Reshaping a nanobody interface against a PAS domain

A surface that mixes oily and polar side chains poses a chemical problem: a binder must cover the nonpolar patches without stranding the neighbouring charges and amides, which give up water on burial. The site on this PAS domain-containing protein from Ferruginibacter was such a surface, with valine, isoleucine and leucine scattered among glutamate, lysine and glutamine across helices and strands.

Target sequence: MELTSNKNCKAPLLSWDIFCITYNSLMKDAEKHQQSALAIKQIALLNKWSKQQTKEAVENIQQYVIVVTDHLQRISYTGKGFQEMTGYSFEEAKGRNPKFLQGIATNKENTQAVRQQLYQKESTEIILENYRKNGEQYLCKIIIKPIININNKLVNFIAYEKEIAA

Starting nanobody sequence: QVQLQESGGGLVQPGGSLRLSCAASGRIPSDSSMSWFRQAPGKEREFVATARADGGRTFYADSVQGRFTVSRDNAKNTVYLQMNSLKPEDTAVYYCAIGERLGRIILLKYWGQGTQVTVSS

Predicted complex (target, then binder):
């Protein structure tokens, strides 16, 4: 099997067309990964994250959908896979509190319990009964961490999210 | 506060069955979920199944759907995992977890020590 650019395709026409489509899809995925890493590094630089915090986030791009909020829990970044998992674009989510992904039924007392555990621990792991934009229910594993930067200020929250059942 | 004790693990041939149990001692939140996770060597711990409080839905990871059944005996504070049609890929340490349900949020608070399941000829 030949793994070449479109310029060097020499296979039979039908099989090569399928191969070229697959190859282009893989190249687009690699570009999205690189763009995600650059976006995270820019957020980290602007907010003065530690090198370890930045490294952890970049290393998790492939296995998790990453969501970053500011210190007021307004979404400032959604990573690779967010729209596929939730049905919302970044533009639809930008500036909103992630509570809209949990549905209207989640009240602030429930969110407060999660927040209290988060401040008592470096991270909080939860399972969320969540809903896509189209209303389909799914279970999402979420690992939430506060980002306390090198100046000892809370600047962001980062969430590592993974759909685990539908 | 709450202690979880898994049992029922062991060695089984491909295609076989095992039934795991996880008994909870201590005071369990009345609105809780009991879940099964597993971790194979060198892999991240992954979700398997969950049973909610009475009348709740069960959920299963895609890899076990149709082969595993989670059930709960509230009188005994025990969750079960019936594992049928076992495959070598099911080899892992299986963990029981209790989550406090806060609306749609399930806050995972208590974990068991795990029980080994090995599927091998």
């Amino acid at each position: 099997m030949e793994l070449t650019s479109n310029k060097n395709c020499k296979a039979p026409l039908l099989s090569w067309d399928i191969f070229c489509i697959t190859y282009n899809s893989l190249m687009k995925d690699a570009e999205k990964h690189q763009q995600s890493a650059l976006a995270i590094k820019q957020i980290a630089l602007l907010n003065k994250w530690s090198k370890q915090q930045t490294k952890e986030a970049v290393e998790n791009i492939q296995q998790y959908v990453i969501v970053v909020t500011d210190h007021l829990q307004r979404i400032s970044y959604t990573g690779k896979g967010f729209q596929e998992m939730t049905g919302y674009s970044f533009e639809e989510a930008k500036g909103r509190n992630p509570k809209f992904l949990q549905g209207i039924a989640t009240n602030k007392e429930n969110t407060q319990a999660v927040r209290q555990q988060l401040y008592q621990k470096e991270s909080t792991e939860i399972i969320l009964e969540n809903y896509r934009k189209n209303g389909e229910q799914y279970l999402c594993k979420i690992i939430i961490k506060p980002i306390i930067n090198i100046n000892n200020k809370l600047v962001n929250f980062i969430a590592y999210e993974k759909e685990i059942a539908a | 506060q709450v202690q979880l004790q898994e049992s029922g693990g062991g060695l089984v041939q491909p295609g076989g069955s095992l039934r795991l149990s996880c008994a909870a001692s201590g005071r369990i939140p009345s609105d809780s979920s009991m879940s099964w996770f597993r971790q194979a060597p060198g892999k991240e711990r992954e979700f398997v199944a969950t049973a909610r409080a009475d009348g709740g839905r069960t959920f299963y990871a895609d890899s076990v759907q149709g082969r595993f059944t989670v059930s709960r005996d509230n009188a005994k504070n025990t969750v079960y995992l019936q594992m049928n049609s076992l495959k070598p890929e099911d080899t892992a340490v299986y963990y029981c977890a209790i989550g406090e349900r806060l609306g749609r949020i399930i806050l995972l608070k208590y974990w068991g020590q795990g029980t080994q399941v090995t599927v091998s000829s």

All structures here were predicted, and effects on binding were computed from them rather than measured. Residues are numbered sequentially along each chain, not by an antibody scheme. Every mutation was in the binder, and each design was built on and compared with the best so far, called the working design.

Design 1. F59S, G103E and R104M together were predicted to make binding much weaker. The mutant had no reliable pose. In the starting binder, Phe59 of CDR2 had rested on target Gln137, Leu139 and Ala165, while Gly103 of CDR3 grazed target Asn110. Binder Arg104 had lain against target Gln102, Glu129 and Tyr131, hydrogen bonding to the backbones of the first two. Losing a positive charge and adding a negative one near Glu129 may have been costly, but no mutation was tested alone.

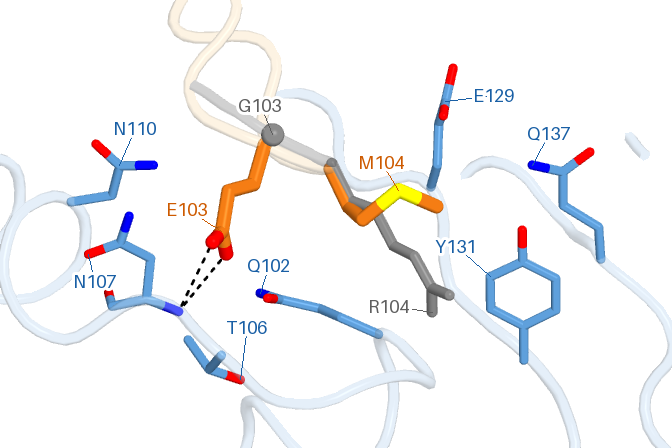
R104M and G103E near target Gln102, Asn110, Glu129 and Tyr131, with old side chains in gray, new ones in orange and target residues in blue. Only one of the repeated predictions is pictured each time, with dashes for its possible hydrogen bonds; the discussion ignores those that don't recur across predictions.

Design 2. The binder bearing F59Y performed about like the working design in the prediction. Tyrosine kept the packing on target Leu139 and Ala165 and hydrogen bonded to Gln137, where phenylalanine had simply packed. The new bond may only have repaid the cost of taking a hydroxyl out of water, and the mutation was not kept.

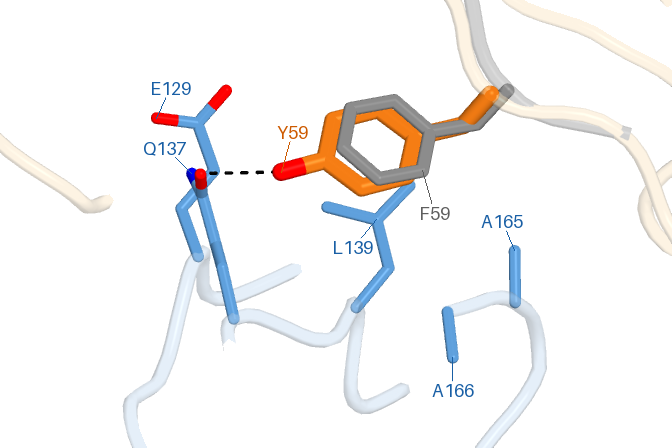
F59Y beside target Gln137, Leu139 and Ala165.

Design 3. A53S with L107I made the nanobody a better predicted binder, and it became the working design. Position 53 in CDR2 had no lasting target contact as either residue. In CDR3, Ile107 packed on target Gln117 as leucine had, while binder Glu44 lost its hydrogen bond to target Tyr64. The contacts did not explain the gain, and neither mutation could be credited alone.

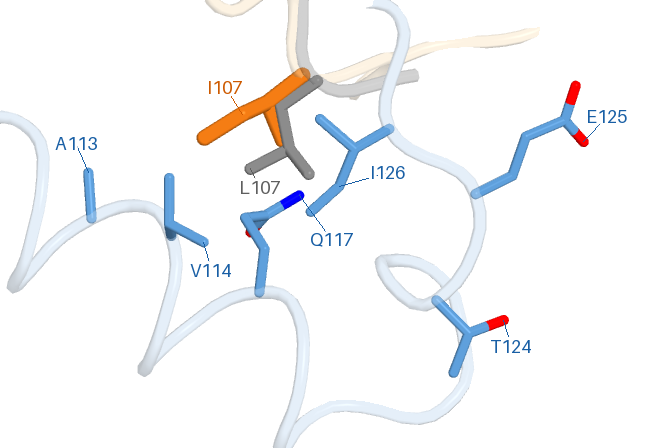
L107I among target Val114, Gln117, Thr124 and Ile126.

Design 4. L102P, R104V and I106V sharply weakened modelled binding. No dependable complex emerged. Binder Leu102 had made a backbone hydrogen bond to target Asn110, and binder Arg104 and Ile106 had paired backbone to backbone with target Glu129 and Ile127. Proline restricts the backbone and lacks an amide hydrogen, and both valines shortened packing side chains. Any of these could have unsettled CDR3 along the target strand.

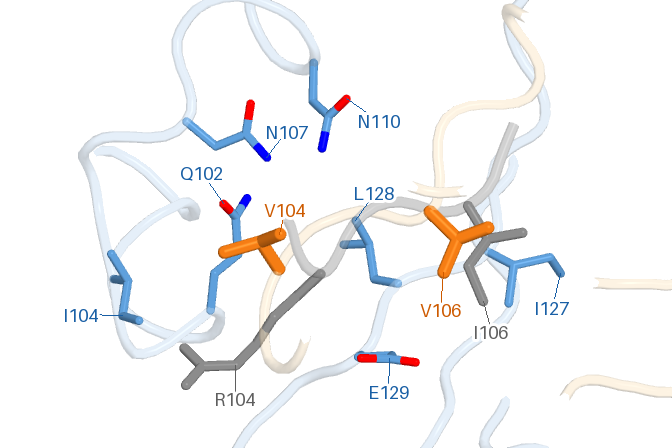
R104V and I106V near target Ile104, Ile127, Leu128 and Glu129.

Design 5. On this prediction, L102F would make binding stronger. Leucine had touched only target Asn110. Phenylalanine gave up the backbone hydrogen bond there but spread across Asn110, Ala113 and Val114, so broader nonpolar cover of this helix probably outweighed the lost bond. Binder Ile107 also reached target Val114, and the bond from binder Glu44 to target Tyr64 returned. The mutation joined the working design.

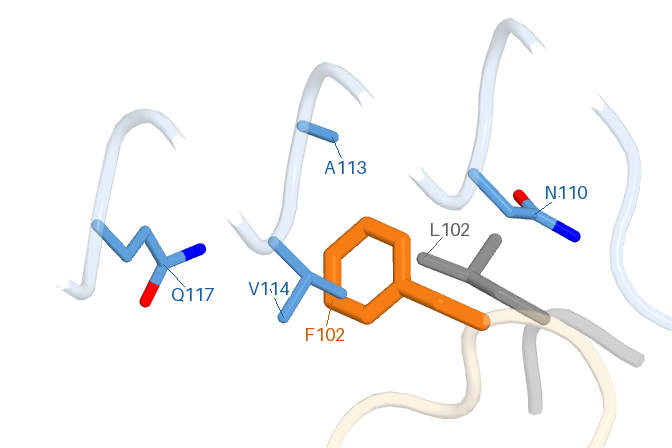
L102F beside target Asn110, Ala113, Val114 and Gln117.

Design 6. The binder bearing F59W, I105Q and L108F was computed to fall far short of the working design. Its placement on the target was uncertain. Binder Ile105 had nestled among target Gln102, Val114, Ile126 and Leu128, a largely oily setting that would offer a glutamine amide few partners. The other mutations added bulk, at Phe59 over target Leu139 and at Leu108, which had packed on target Glu125 and Ile127. Polarity and crowding were both plausible causes.

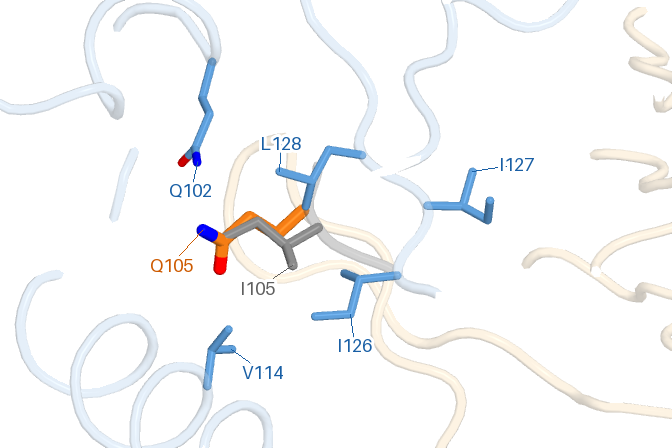
I105Q among target Gln102, Val114, Ile126 and Leu128.

Design 7. R52K, G103L and I107N yielded a much poorer predicted binder. No trustworthy pose was found. Binder Arg52 had formed a salt bridge with target Glu129, and lysine kept the charge with less reach. Leucine replaced a flexible glycine near target Asn110, and asparagine put a polar group where isoleucine had covered target Val114 and Gln117. Their separate costs remained unknown.

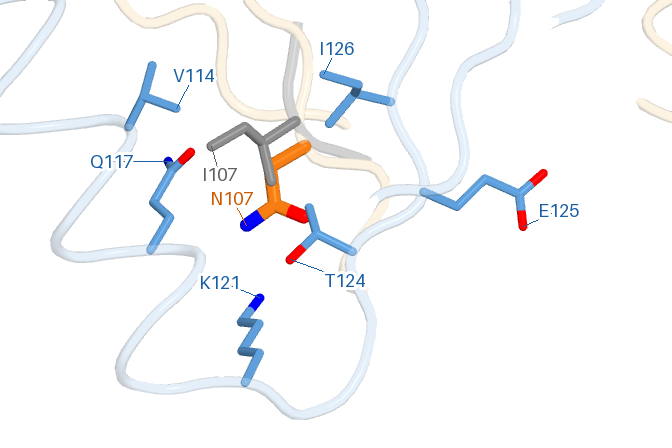
I107N near target Val114, Gln117, Thr124 and Ile126.

Design 8. F102Y, I105L and I106L weakened predicted binding. Binder Tyr102 retained only Val114 of its three target partners. Binder Leu105 kept target Leu128 and gained Leu118, but left Gln102, Val114 and Ile126. Binder Leu106 preserved the backbone pairing with target Ile127 but no longer packed on Glu129. Isoleucine branches closer to the backbone than leucine and favors extended chains, so shape may have mattered even at equal size.

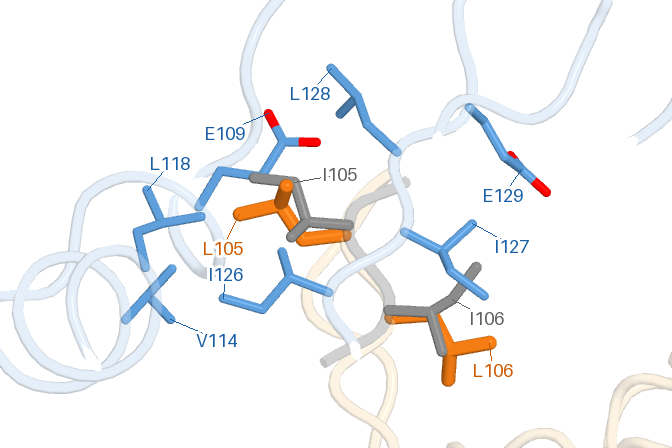
I105L and I106L near target Val114, Leu118, Ile126, Ile127 and Leu128.

Design 9. I107A alone was expected to make binding far weaker. Isoleucine had packed on target Val114 and Gln117, whereas alanine held no steady contact. The binder framework also lost the contacts of Phe37, Glu44 and Arg45 with target Lys141, Tyr64 and Glu125, respectively. This suggested that a sizeable side chain at 107 helped seat the whole nanobody.

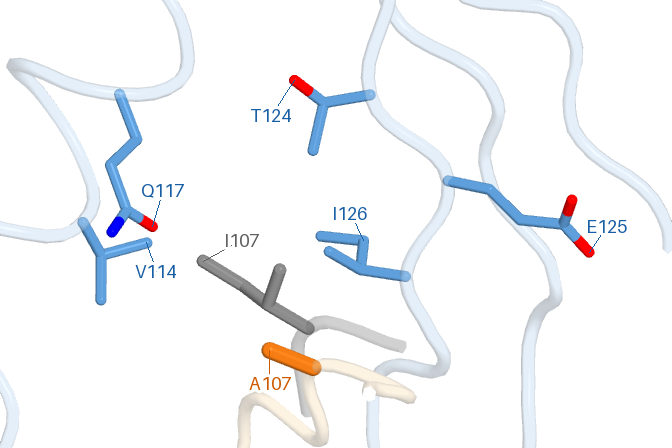
I107A beside target Val114, Gln117 and Ile126.

Design 10. With R52K, R57N and I106Y, the binder badly underperformed the working design in the model. It had no convincing pose. Both CDR2 arginines were replaced: Arg52 had paired with target Glu129, and Arg57 had hydrogen bonded to target Gln137 and the backbone of Ala166. Tyrosine may also have been too bulky where binder Ile106 lay on target Ile127 and Glu129, though this was not isolated.

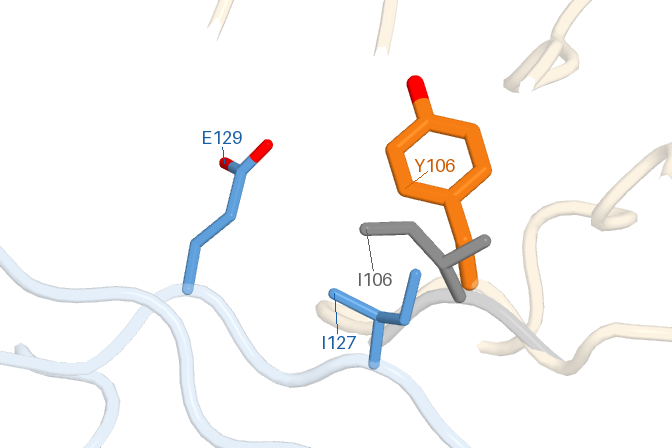
I106Y laid onto the earlier design's pose, beside target Ile127 and Glu129.

Design 11. F59L with I107V made the nanobody a far poorer binder by prediction. Binder Leu59 kept target Leu139 but lost Gln137 and Ala165. Binder Val107 left target Val114 and merely brushed Gln117 and Ile126. The same three framework contacts vanished as with I107A, which pointed toward the shortened side chain at 107 without clearing F59L.

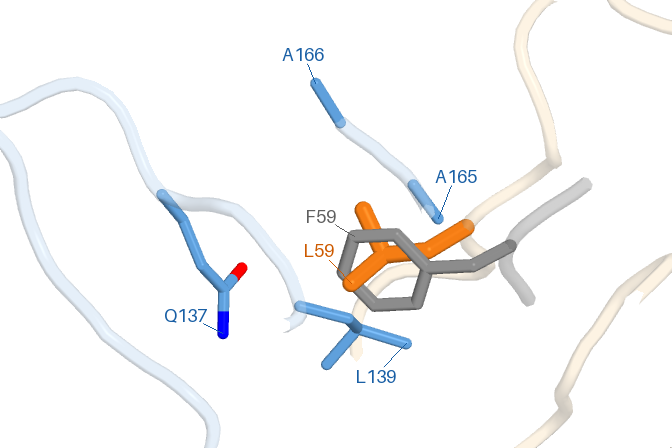
F59L near target Gln137, Leu139 and Ala165.

Design 12. R52M, F102I and I106K greatly reduced computed binding. The complex could not be modelled with confidence. Methionine could not form the salt bridge to target Glu129, isoleucine removed the ring covering target Asn110, Ala113 and Val114, and lysine brought a charge up to target Ile127. Each was a credible liability.

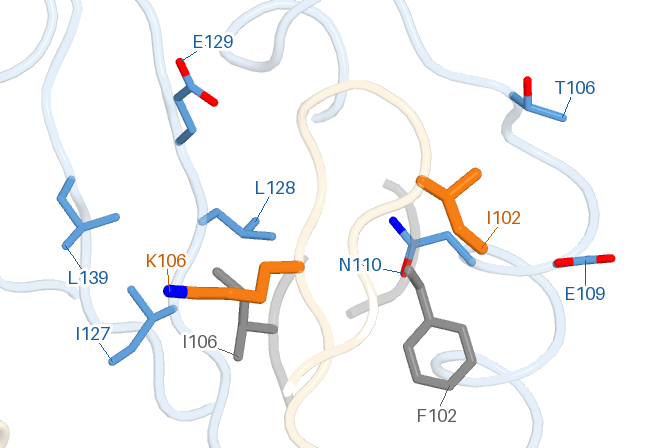
I106K and F102I near target Asn110, Ile127 and Glu129.

Design 13. On this prediction, R57A with F102Y would leave binding about the same. Binder Ala57 lost the hydrogen bonds to target Gln137 and Ala166. Binder Tyr102 kept all three helix contacts and added a hydrogen bond to target Gln117. Either both mutations were mild or they offset each other, and tyrosine alone seemed unlikely to explain design 8. Neither was kept.

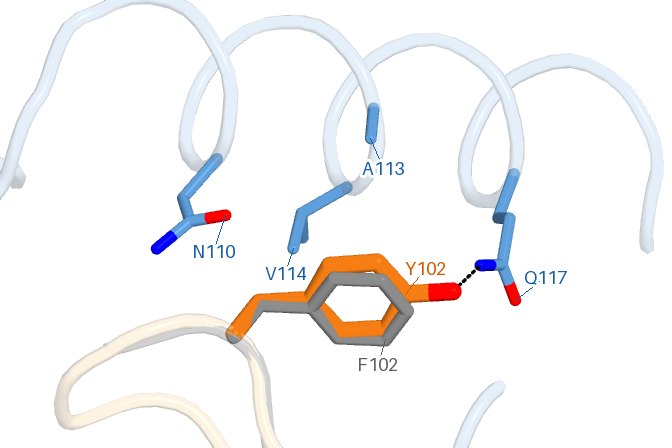
F102Y beside target Asn110, Ala113, Val114 and Gln117.

Design 14. The binder bearing R101K, I105R and K109Y was predicted to do far worse than the working design. No credible pose remained. Binder Arg101 had formed a salt bridge with target Glu129, while binder Lys109 had only skimmed target Gln117. Arginine at 105 would have pushed a charge among target Val114, Ile126 and Leu128, a likely but unproven cause.

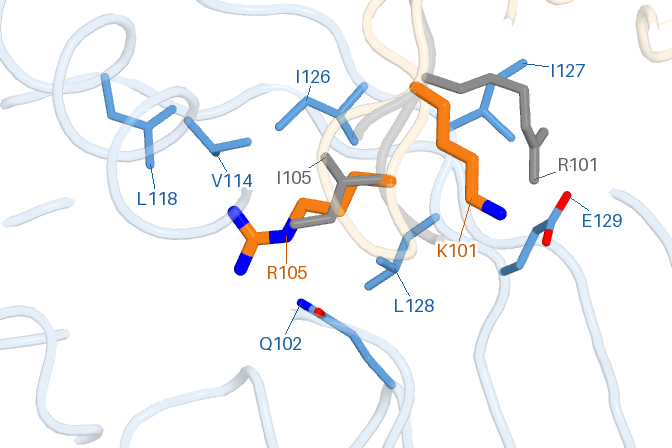
I105R and R101K laid onto the earlier design's pose, near target Val114, Ile126, Leu128 and Glu129.

Design 15. S35P gave an essentially equivalent predicted binder. Serine in CDR1 had scarcely reached target Ile127, and the nonpolar proline ring packed against it. Binder Phe37 meanwhile lost contact with target Lys141. The added packing brought no clear benefit, and the working design stayed unchanged.

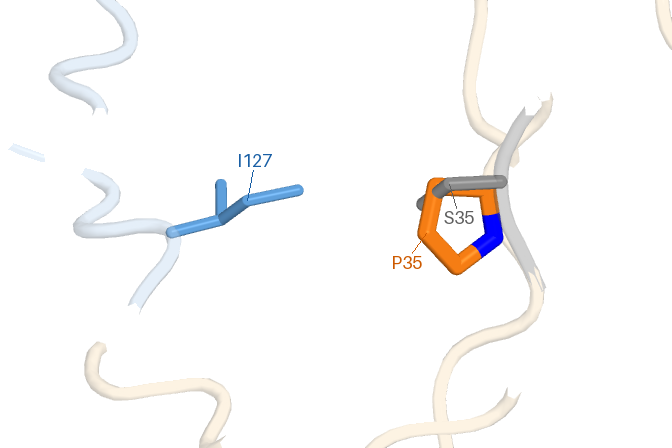
S35P beside target Ile127.

Design 16. S35P, F59A and K109Q together improved predicted binding, and all three were kept. Binder Pro35 again packed on target Ile127. Binder Ala59 touched only target Leu139, and Gln109 grazed target Gln117 as lysine had. Binder Arg45 lost its salt bridge to target Glu125, among other losses, so the contacts did not account for the gain. Since S35P alone had been neutral, the benefit presumably involved one or both of the other mutations. A ring at 59 was apparently dispensable in this setting.

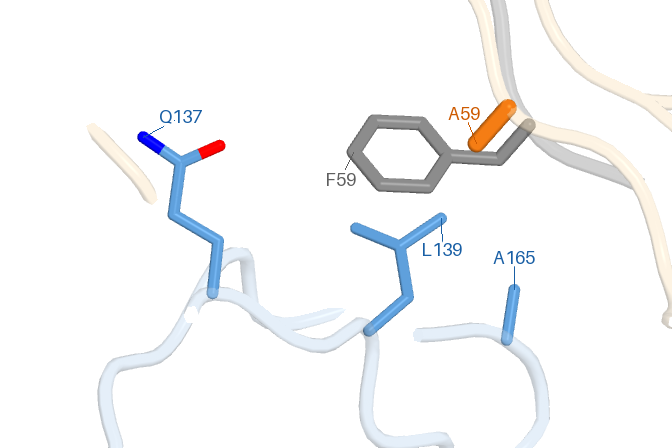
F59A near target Gln137, Leu139 and Ala165.

Design 16 was the best overall. It carried S35P, A53S, F59A, L102F, L107I and K109Q, and was predicted, with a confident interface, to bind far better than the starting nanobody.

Final sequence: QVQLQESGGGLVQPGGSLRLSCAASGRIPSDSSMPWFRQAPGKEREFVATARSDGGRTAYADSVQGRFTVSRDNAKNTVYLQMNSLKPEDTAVYYCAIGERFGRIIILQYWGQGTQVTVSS

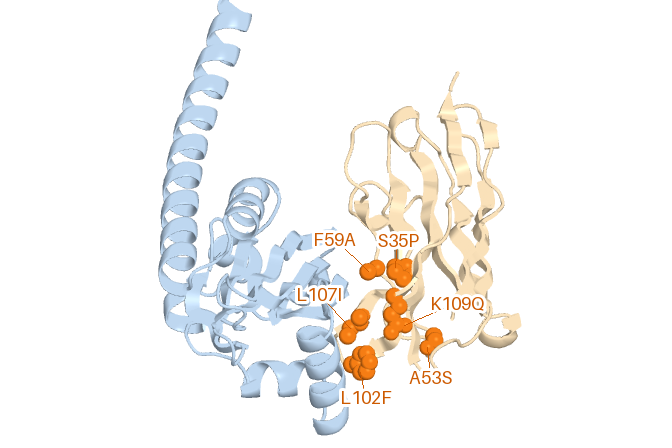
The whole final complex, with the target in pale blue, the binder in pale orange and side chains that differ from the start as orange spheres.

The predictions favored a binder whose CDR3 paired with the target strand while covering the adjacent helix. Binder Arg104, Ile106 and Leu108 made backbone hydrogen bonds to target Glu129, Ile127 and Glu125, and binder Arg101 supplied a salt bridge to Glu129. Outside CDR3, binder Pro35 and Phe37 covered target Ile127, Phe47 covered target Leu139, Ile164 and Ala165, and Glu44 engaged target Tyr64 and Lys162.

The clearest predicted preferences were an aromatic ring at binder position 102, over target Ala113 and Val114, and a large aliphatic side chain at 107, against target Val114 and Gln117. Isoleucine was also favored at binder 105 and 106, while 59 could be small. The predictions argued against shortening 107. More tentatively, because these mutations came only in groups, they argued against polar or charged residues at 105 to 107 and against replacing binder Arg52, Arg101 or Arg104 near target Glu129.